The target was a flavodoxin-like domain-containing protein from Candidatus Poseidoniales: MIEKENQIGIYYGSQTGNAELLASDAGALATAYGFENKVAGLDEISVEEFSQNKFVIICTSTWGDGEQPDNAQEMYDMISEVSNDALSGTHFAVLGIGDTAFEMFCESAREWDSLLEQKGGLRTFERAECDVDYEDEADEWLVSTLELMKTEQEKED

The starting design was a 65-residue minibinder: MNPSQQIFKKYRPEAYDRFESAISRIKGDPNLSVEEKRQLYKEADREAQLGYEEAYAEYRAAAAQ

Structure prediction before any mutation:
Amino acid sequence: MIEKENQIGIYYGSQTGNAELLASDAGALATAYGFENKVAGLDEISVEEFSQNKFVIICTSTWGDGEQPDNAQEMYDMISEVSNDALSGTHFAVLGIGDTAFEMFCESAREWDSLLEQKGGLRTFERAECDVDYEDEADEWLVSTLELMKTEQEKED
Amino acid sequence: MNPSQQIFKKYRPEAYDRFESAISRIKGDPNLSVEEKRQLYKEADREAQLGYEEAYAEYRAAAAQ
């Protein structure tokens, strides 16, 4: 099993900016929990960097016909091509935001959640699918996720 | 540009331009708090999605001709 860096990659896919703001919030909360972490757009990192993390949080919005945000599509495609064990040793959780008024609610998050598991990642917490009033649900989800990740991190101490 | 954004720009270019301008203005405004940006992004996202649905309907109608 490939040894992973003891840190959280917090990556966002955002067409309008809200997933980016949530990722920023997640980074601040992760720092408060004592995690080394990096917040970045999915278009600002490499596959190698993505794959180095022991923990990954994906914050993504769904737009259009259920497509990945523009800044997420290339990374999604590249991760789809890695070996099915490339993320072995990575613990992940996916936070999706969308609008239940639209048919393809949180499709980007569903796709990321499935992909990360397919590539060997271990799901830390069930993915969130938040509607337009996402703030309270997302905050609660982030707390739960980071508590579970901290517990997992401490198992190796 | 993903296919949905290409359709949006082609069939509702004025709405697309308003969307892009709104995102740029919100991101670059030093006088907006994080909470103000969040609410403005939600409004822009809702408007863009509705504009896209209109563009998509026109795209489908054009493809049927």
């Amino acid at each position: 099993m490939i040894e992973k860096e003891n840190q959280i990659g917090i990556y966002y896919g955002s067409q309008t900016g809200n997933a980016e703001l949530l990722a920023s919030d997640a980074g601040a909360l992760a720092t408060a929990y004592g995690f080394e972490n990096k917040v970045a757009g999915l278009d600002e990192i490499s596959v190698e960097e993505f794959s180095q993390n022991k923990f990954v949080i994906i914050c993504t919005s769904t737009w259009g016909d259920g497509e990945q945000p523009d800044n997420a599509q290339e990374m999604y495609d590249m991760i789809s091509e890695v070996s099915n064990d490339a993320l072995s040793g990575t613990h992940f959780a996916v936070l999706g935001i969308g609008d239940t008024a639209f048919e393809m609610f949180c499709e980007s998050a569903r796709e990321w959640d499935s992909l990360l598991e397919q590539k060997g990642g271990l799901r830390t917490f069930e993915r969130a699918e938040c509607d337009v009033d996402y703030e309270d649900e997302a905050d609660e989800w982030l707390v739960s996720t980071l508590e579970l990740m901290k517990t997992e991190q401490e198992k190796e101490d | 540009m993903n296919p949905s954004q290409q359709i949006f720009k082609k069939y509702r270019p004025e709405a697309y331009d308003r969307f892009e301008s709104a995102i740029s203005r919100i991101k670059g405004d030093p006088n907006l708090s994080v909470e103000e940006k969040r609410q403005l992004y939600k409004e822009a996202d809702r408007e863009a999605q509705l504009g896209y649905e209109e563009a998509y309907a026109e795209y489908r109608a054009a493809a049927a001709q």

The site centred on the target's loops at Gln15–Gly17 and Trp63–Asp70, with Phe102 alongside and an acidic flank around Asp25, Tyr134 and Glu135. The binder's N-terminus and first helix met Trp63, Glu67 and Asp70, its second helix touched Thr16, and its third ran from the acidic flank to Phe102. All structures and outcomes here were computed rather than measured, with effects on binding read from how the modelled interfaces scored.

The first step combined M1F, K42R and Y52L, and predicted affinity fell. In the parent, the best design so far, Met1 had only grazed the target's Asp70, but Lys42 had formed a salt bridge with target Glu135 and Tyr52 had rested on target Trp63 and Gly64. The variant could not be placed reliably, and no single change could be blamed.

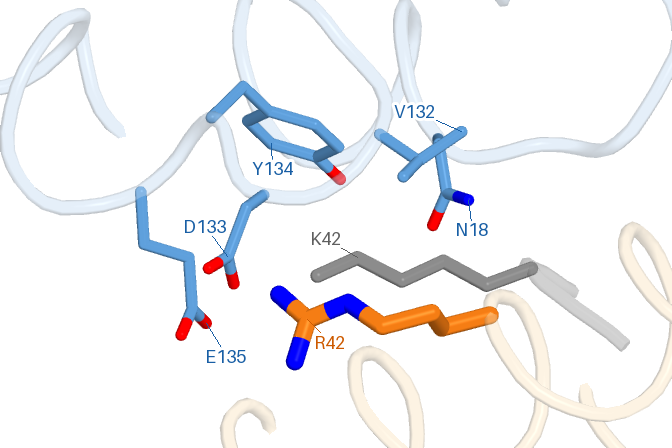
K42R near target Val132, Tyr134 and Glu135, with the old side chain in gray, the new one in orange and target residues in blue. Throughout, dashed lines are the polar contacts of just the one model drawn; a bond that most other predictions lack is treated as absent in the text.

Q49E was expected to hurt. Gln49, on the third helix, had lain against the target's Phe102, and with glutamate the complex became uncertain. The shape hardly differed, so the likely problem was a new negative charge facing an acidic surface.

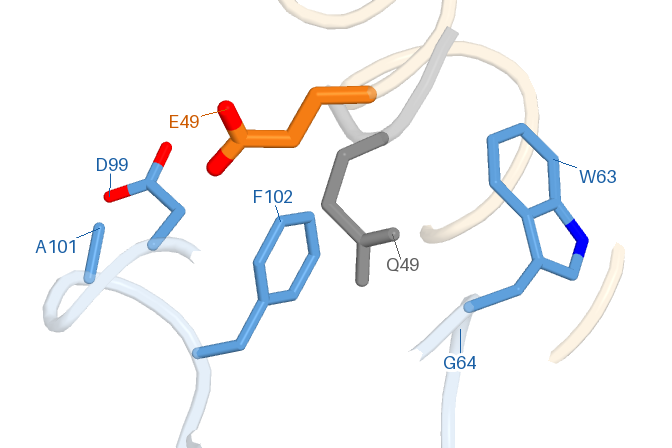
Q49E with target Trp63, Asp99 and Phe102.

With I23K, on the second helix, predicted affinity rose. Isoleucine had simply packed against the target's Thr16. Lysine kept that contact and added a hydrogen bond to the backbone of target Gln15, probably because its long chain could cover the threonine while delivering an amine to the loop. This became the parent.

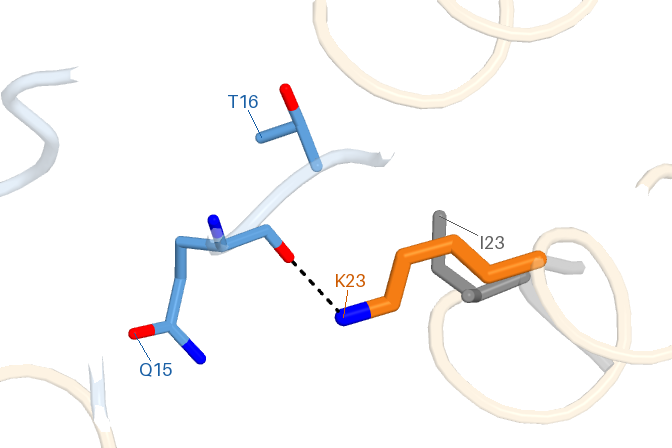
I23K beside target Gln15 and Thr16.

D45S left predicted affinity essentially unchanged and was not kept. Asp45, midway along the third helix, had touched the target's Thr16 and hydrogen-bonded to its Trp63, but also sat near its Asp99. Serine retained only the Thr16 contact, so the lost bond and the relieved repulsion may have cancelled.

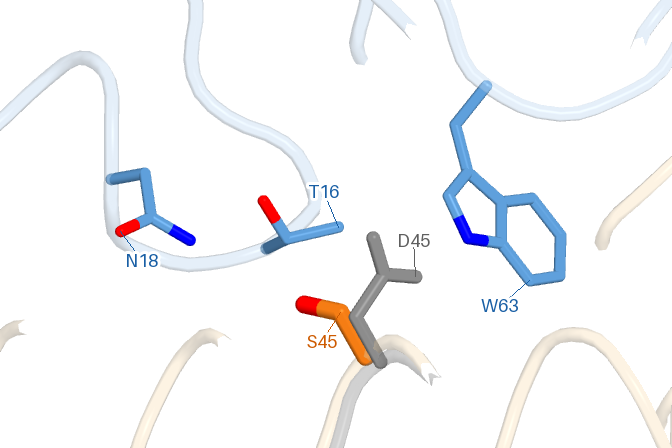
D45S with target Thr16, Asn18 and Trp63.

F8W was inferior by the score. Either ring on the first helix packed against the target's Trp63, but with tryptophan the binder's Asn2 lost its hold on target Gln15 and Glu67, while other contacts formed nearby. The larger ring may have nudged the N-terminus out of place.

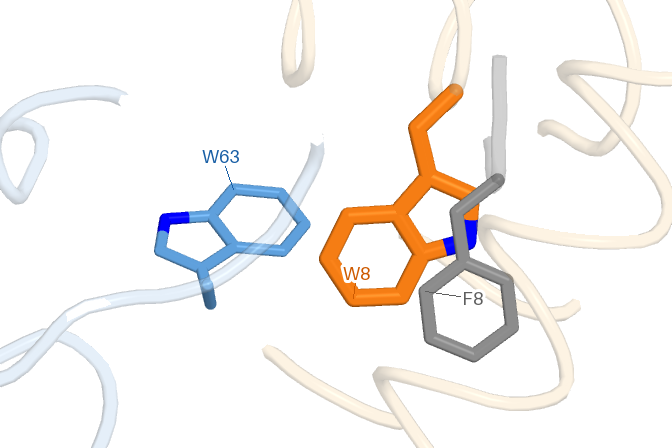
F8W against target Trp63.

K42R, now on its own, was expected to reduce affinity. Lys42 had hydrogen-bonded to the backbone of target Val132, lain along Tyr134 and paired with Glu135; arginine gave no dependable model of the complex. Since the charge was preserved, the broad guanidinium group presumably fitted poorly where a compact amine had served.

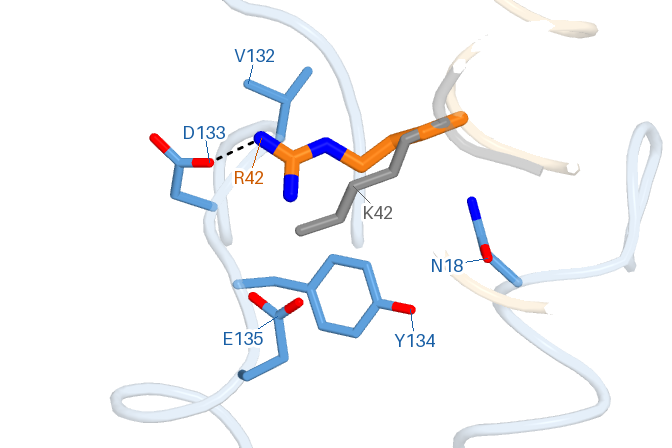
K42R among target Asn18, Val132, Tyr134 and Glu135.

R38A made little difference to predicted affinity. Arg38, early in the third helix, had formed a salt bridge with the target's Asp25 and a hydrogen bond to its Tyr134. Alanine offered only a main-chain hydrogen bond to target Asn18, although the binder's Glu35 no longer sat close to target Glu135. The arginine was apparently more dispensable than it looked.

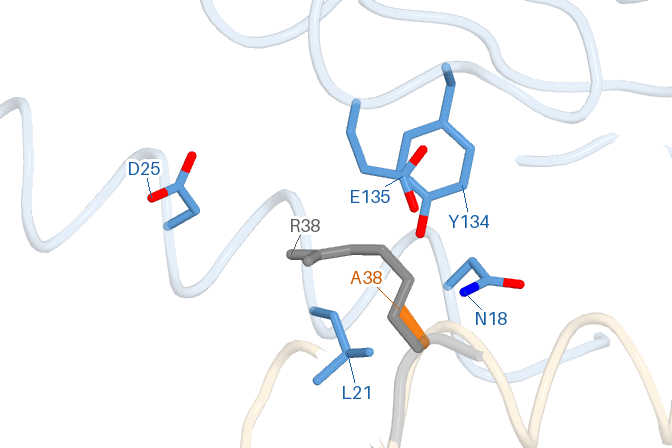
R38A near target Asn18, Asp25 and Tyr134.

R38S likewise scored level with the parent. Serine gave up the Asp25 salt bridge but hydrogen-bonded to the target's Asn18 and Tyr134. Small residues thus seemed tolerated here without offering an advantage, and Arg38 stayed.

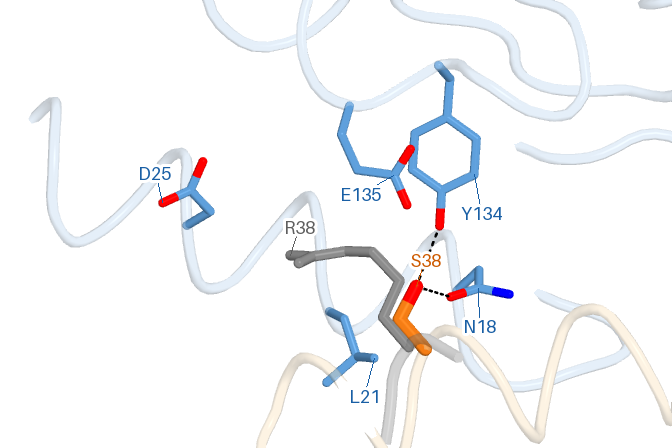
R38S with target Asn18, Asp25 and Tyr134.

Q5L was expected to enhance affinity, and it was carried forward. Leucine on the first helix touched the same target residues as glutamine, Gln15 and Trp63, while the binder's Ser4 and Phe19 also settled against Trp63. A nonpolar side chain plausibly made a better cover for the indole, outweighing the hydrogen bond lost between binder Asn2 and target Gln15.

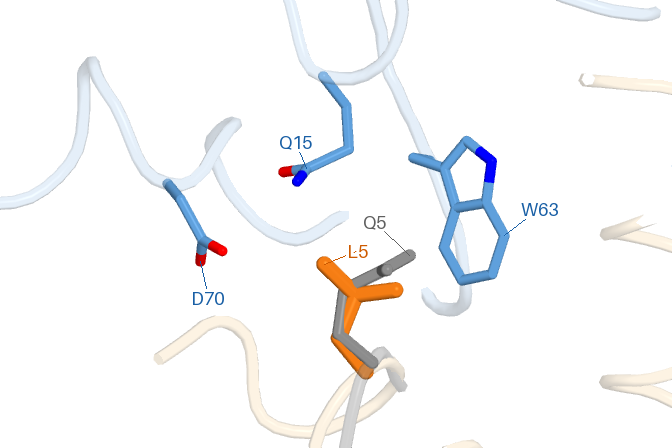
Q5L beside target Gln15, Trp63 and Asp70.

When D45S was tried on this new parent, predicted affinity fell sharply. Asp45 here hydrogen-bonded to both Thr16 and Trp63 of the target, with no close approach to Asp99, and the serine variant had no convincing placement. The aspartate had perhaps become more valuable, which would explain why the same change had cost nothing earlier.

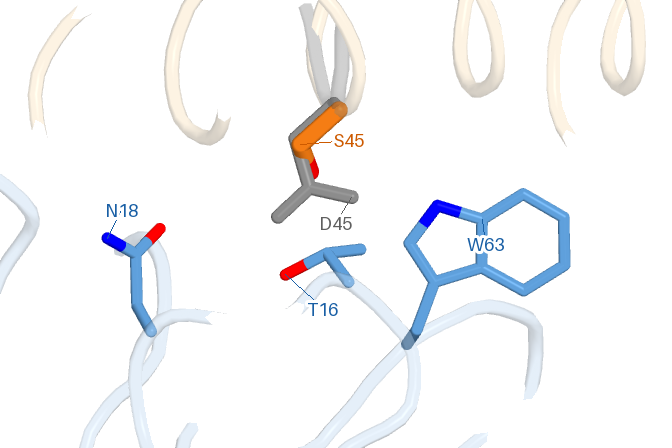
D45S near target Thr16, Asn18 and Trp63.

I26V was expected to hurt. Neither residue at this second-helix position made steady contact with the target, yet binder Phe19 lost its contact with target Trp63, and binder Asp45 its hydrogen bond to target Thr16. Trimming the side chain may have altered how the binder's helices sat together.

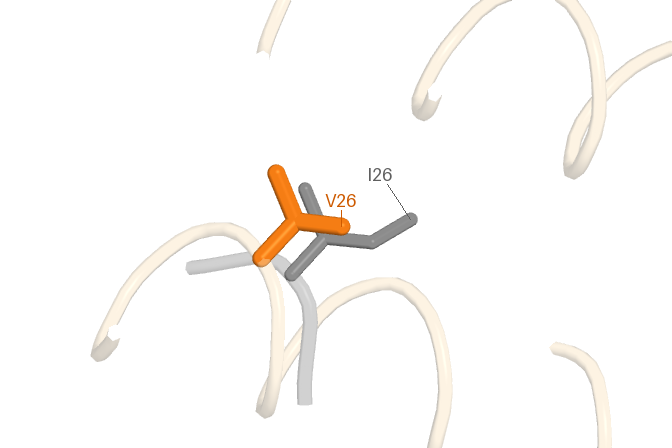
I26V, with no target residue close enough to be drawn.

The combination of M1F, E35A and E53V proved inferior by the score. Binder positions 1 and 53 only brushed the target's Asp70 and Phe102, respectively, both before and after, and Ala35 removed a negative charge near target Glu135. These contacts did not account for the decline.

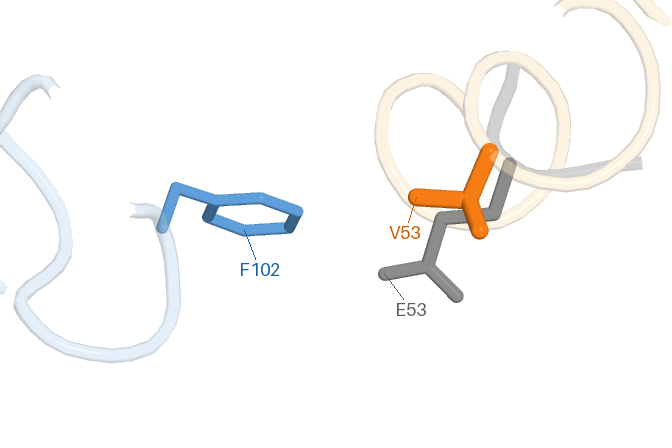
E53V next to target Phe102.

D45Q was expected to reduce affinity greatly. The aspartate's hydrogen bonds to target Thr16 and Trp63 gave way to a complex that could not be modelled with confidence. Glutamine can also form hydrogen bonds, but it was probably too long for the space between these loops.

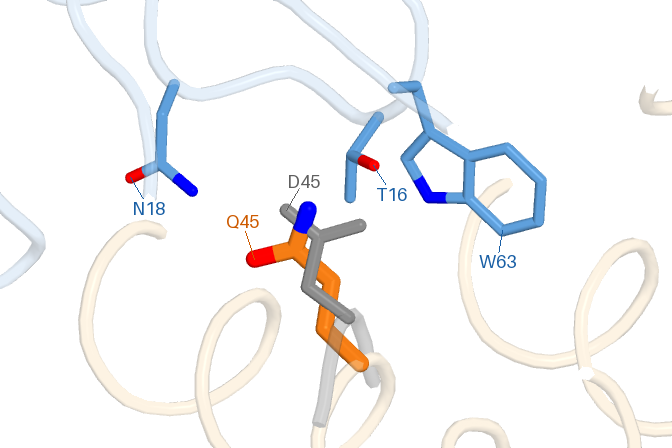
D45Q laid onto the parent's pose, with target Thr16, Asn18 and Trp63.

With P3A, F19M and Q49H together, predicted affinity fell steeply. Pro3 had packed against the target's Glu67, Phe19 against its Thr16 and Trp63, and Gln49 against its Trp63 and Phe102. All three helices were altered at once and no trustworthy arrangement emerged, so the damage could not be apportioned.

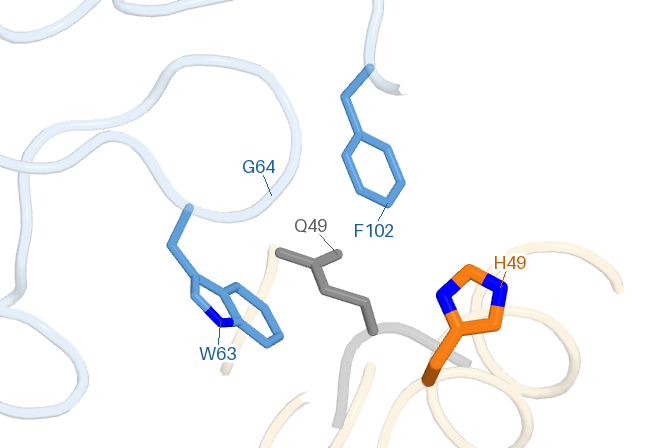
Q49H laid onto the parent's pose, with target Trp63, Gly64 and Phe102.

K23Y came out inferior by the score. Tyrosine covered the target's Thr16 and Gly17 and hydrogen-bonded to its Glu20, but gave up lysine's bond to the Gln15 backbone. The binder's Asp45 also exchanged its hydrogen bond to target Trp63 for one to Asn18. As with the original isoleucine, packing seemed a poor substitute for an amine reaching the backbone.

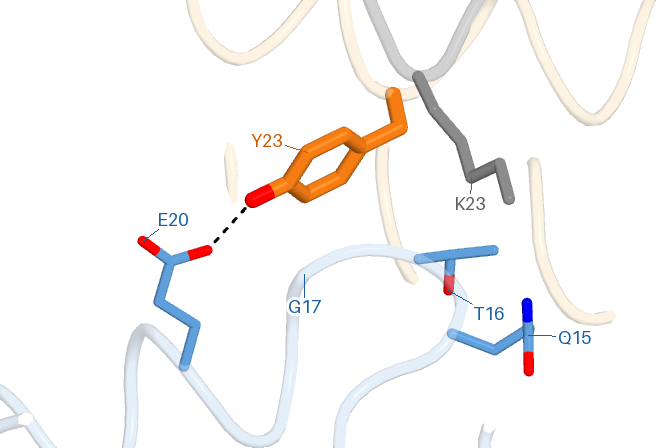
K23Y with target Gln15, Thr16, Gly17 and Glu20.

F19Y, D45S and Y56K together were expected to help, and all three entered the parent. Where Phe19 had only packed, the tyrosine hydrogen-bonded to the target's Thr16 and Gln15 backbone. Lys56, late in the third helix, turned a glancing contact with target Asp65 into a salt bridge. Ser45 touched Thr16 without the aspartate's hydrogen bonds. Tyr19 may have taken over the job of securing that loop, making serine acceptable, although none of the changes was isolated in this setting.

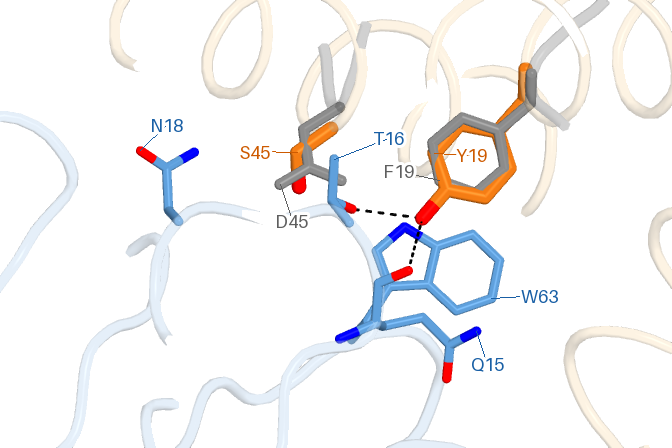
F19Y and D45S around target Gln15, Thr16 and Trp63.

S45I was expected to hurt badly. Serine had sat against the target's Thr16, whereas isoleucine left the binder without a credible position. Taken with the glutamine result, this suggested a cramped spot with no room for a long or bulky side chain.

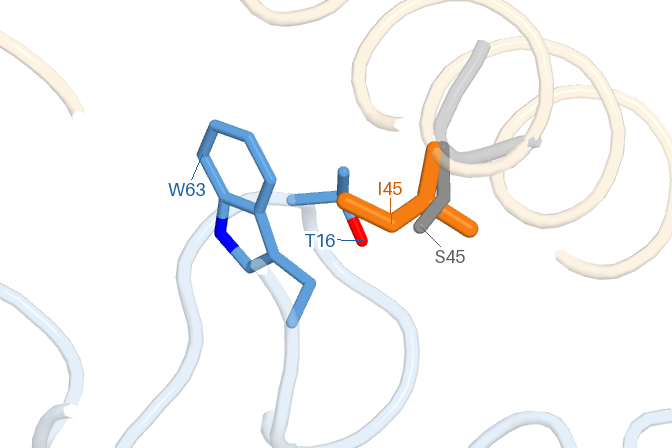
S45I with target Thr16 and Trp63.

E53L raised predicted affinity and was adopted. Glu53, on the third helix, had packed against the target's Phe102 while lying close to its Asp65. Leucine kept the ring contact without the like charge, and binder Gln49 traded a hydrogen bond to the target's Gly64 backbone for contact with Trp63. Relief of repulsion was a plausible cause, specific to this parent, since no such clash had been apparent when valine was tried.

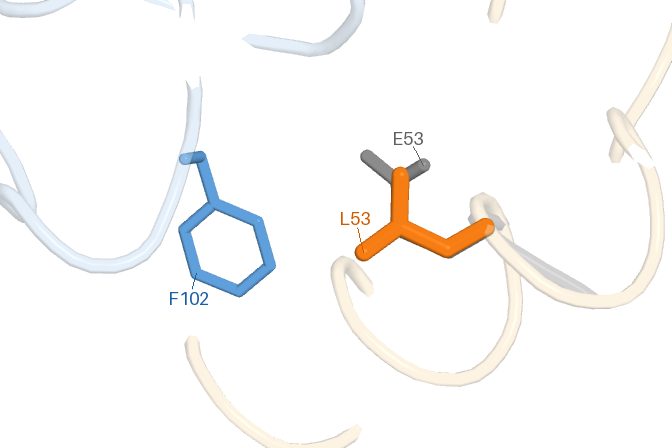
E53L against target Phe102.

F8L, A48G and L53E together were superior by the score and were kept. Leu8 packed against the target's Trp63 as phenylalanine had, and Gly48, like alanine, scarcely touched it. The restored Glu53 met target Phe102, now without crowding Asp65. The main chain of binder Ser45 gained a hydrogen bond to Trp63, and binder Gln49 regained its bond to the Gly64 backbone. Smaller residues at 8 and 48 may have let the helices seat more closely, but the result could not be credited to any one change.

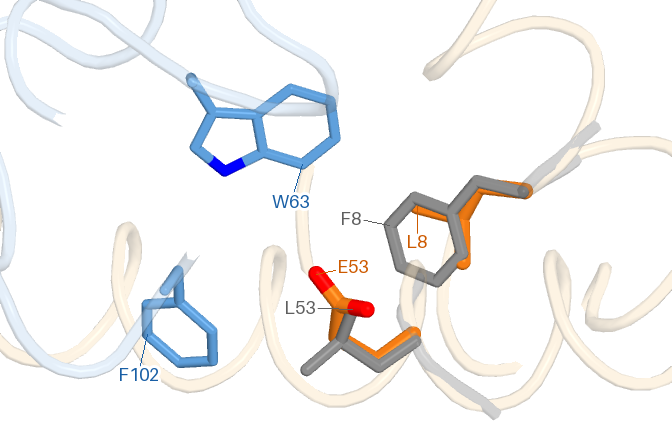
L53E and F8L with target Phe102 and Trp63.

That step gave the best design of the run, with a confidently modelled interface and predicted affinity far above the start. It carried Q5L, F8L, F19Y, I23K, D45S, A48G and Y56K: MNPSLQILKKYRPEAYDRYESAKSRIKGDPNLSVEEKRQLYKEASREGQLGYEEAKAEYRAAAAQ

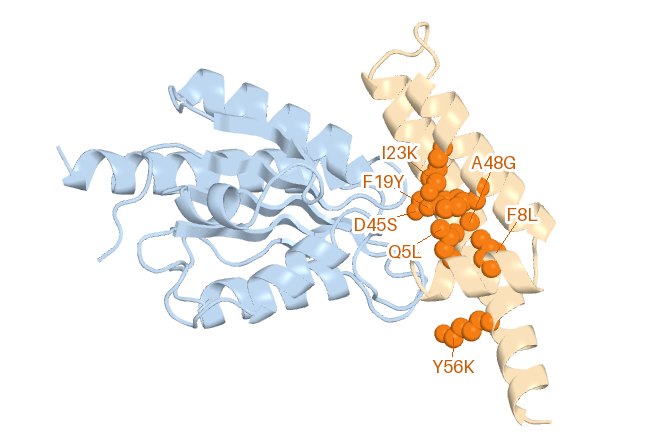
The final complex, with the target in pale blue, the binder in pale orange and the side chains that differ from the start as orange spheres.

The predictions favored a binder that surrounds the target's Trp63 with moderately sized nonpolar groups and offers hydrogen bonds to its Gln15–Thr16 loop. On the binder, that meant leucine at 5, leucine or phenylalanine at 8, and lysine at 23, with Tyr52 covering Trp63 and Gly64. Tyr19 and Lys56, which met target Thr16 and Asp65, were supported only as part of a combination. Binder Asn2, Pro3 and Ser4 held the target's Glu67–Asp70 stretch but were never tested singly.

Along the third helix, the models preferred lysine at 42 for the target's Val132–Glu135 stretch and neutral glutamine at 49. Position 45 needed a short polar residue, aspartate or serine depending on its neighbours. Position 38 was forgiving, and the choice at 53 depended on context. The things to avoid, by these predictions, were bulk at 8 and 45, arginine at 42, tyrosine at 23, a negative charge at 49, and trimming Ile26, which seemed to matter even without steady contact with the target.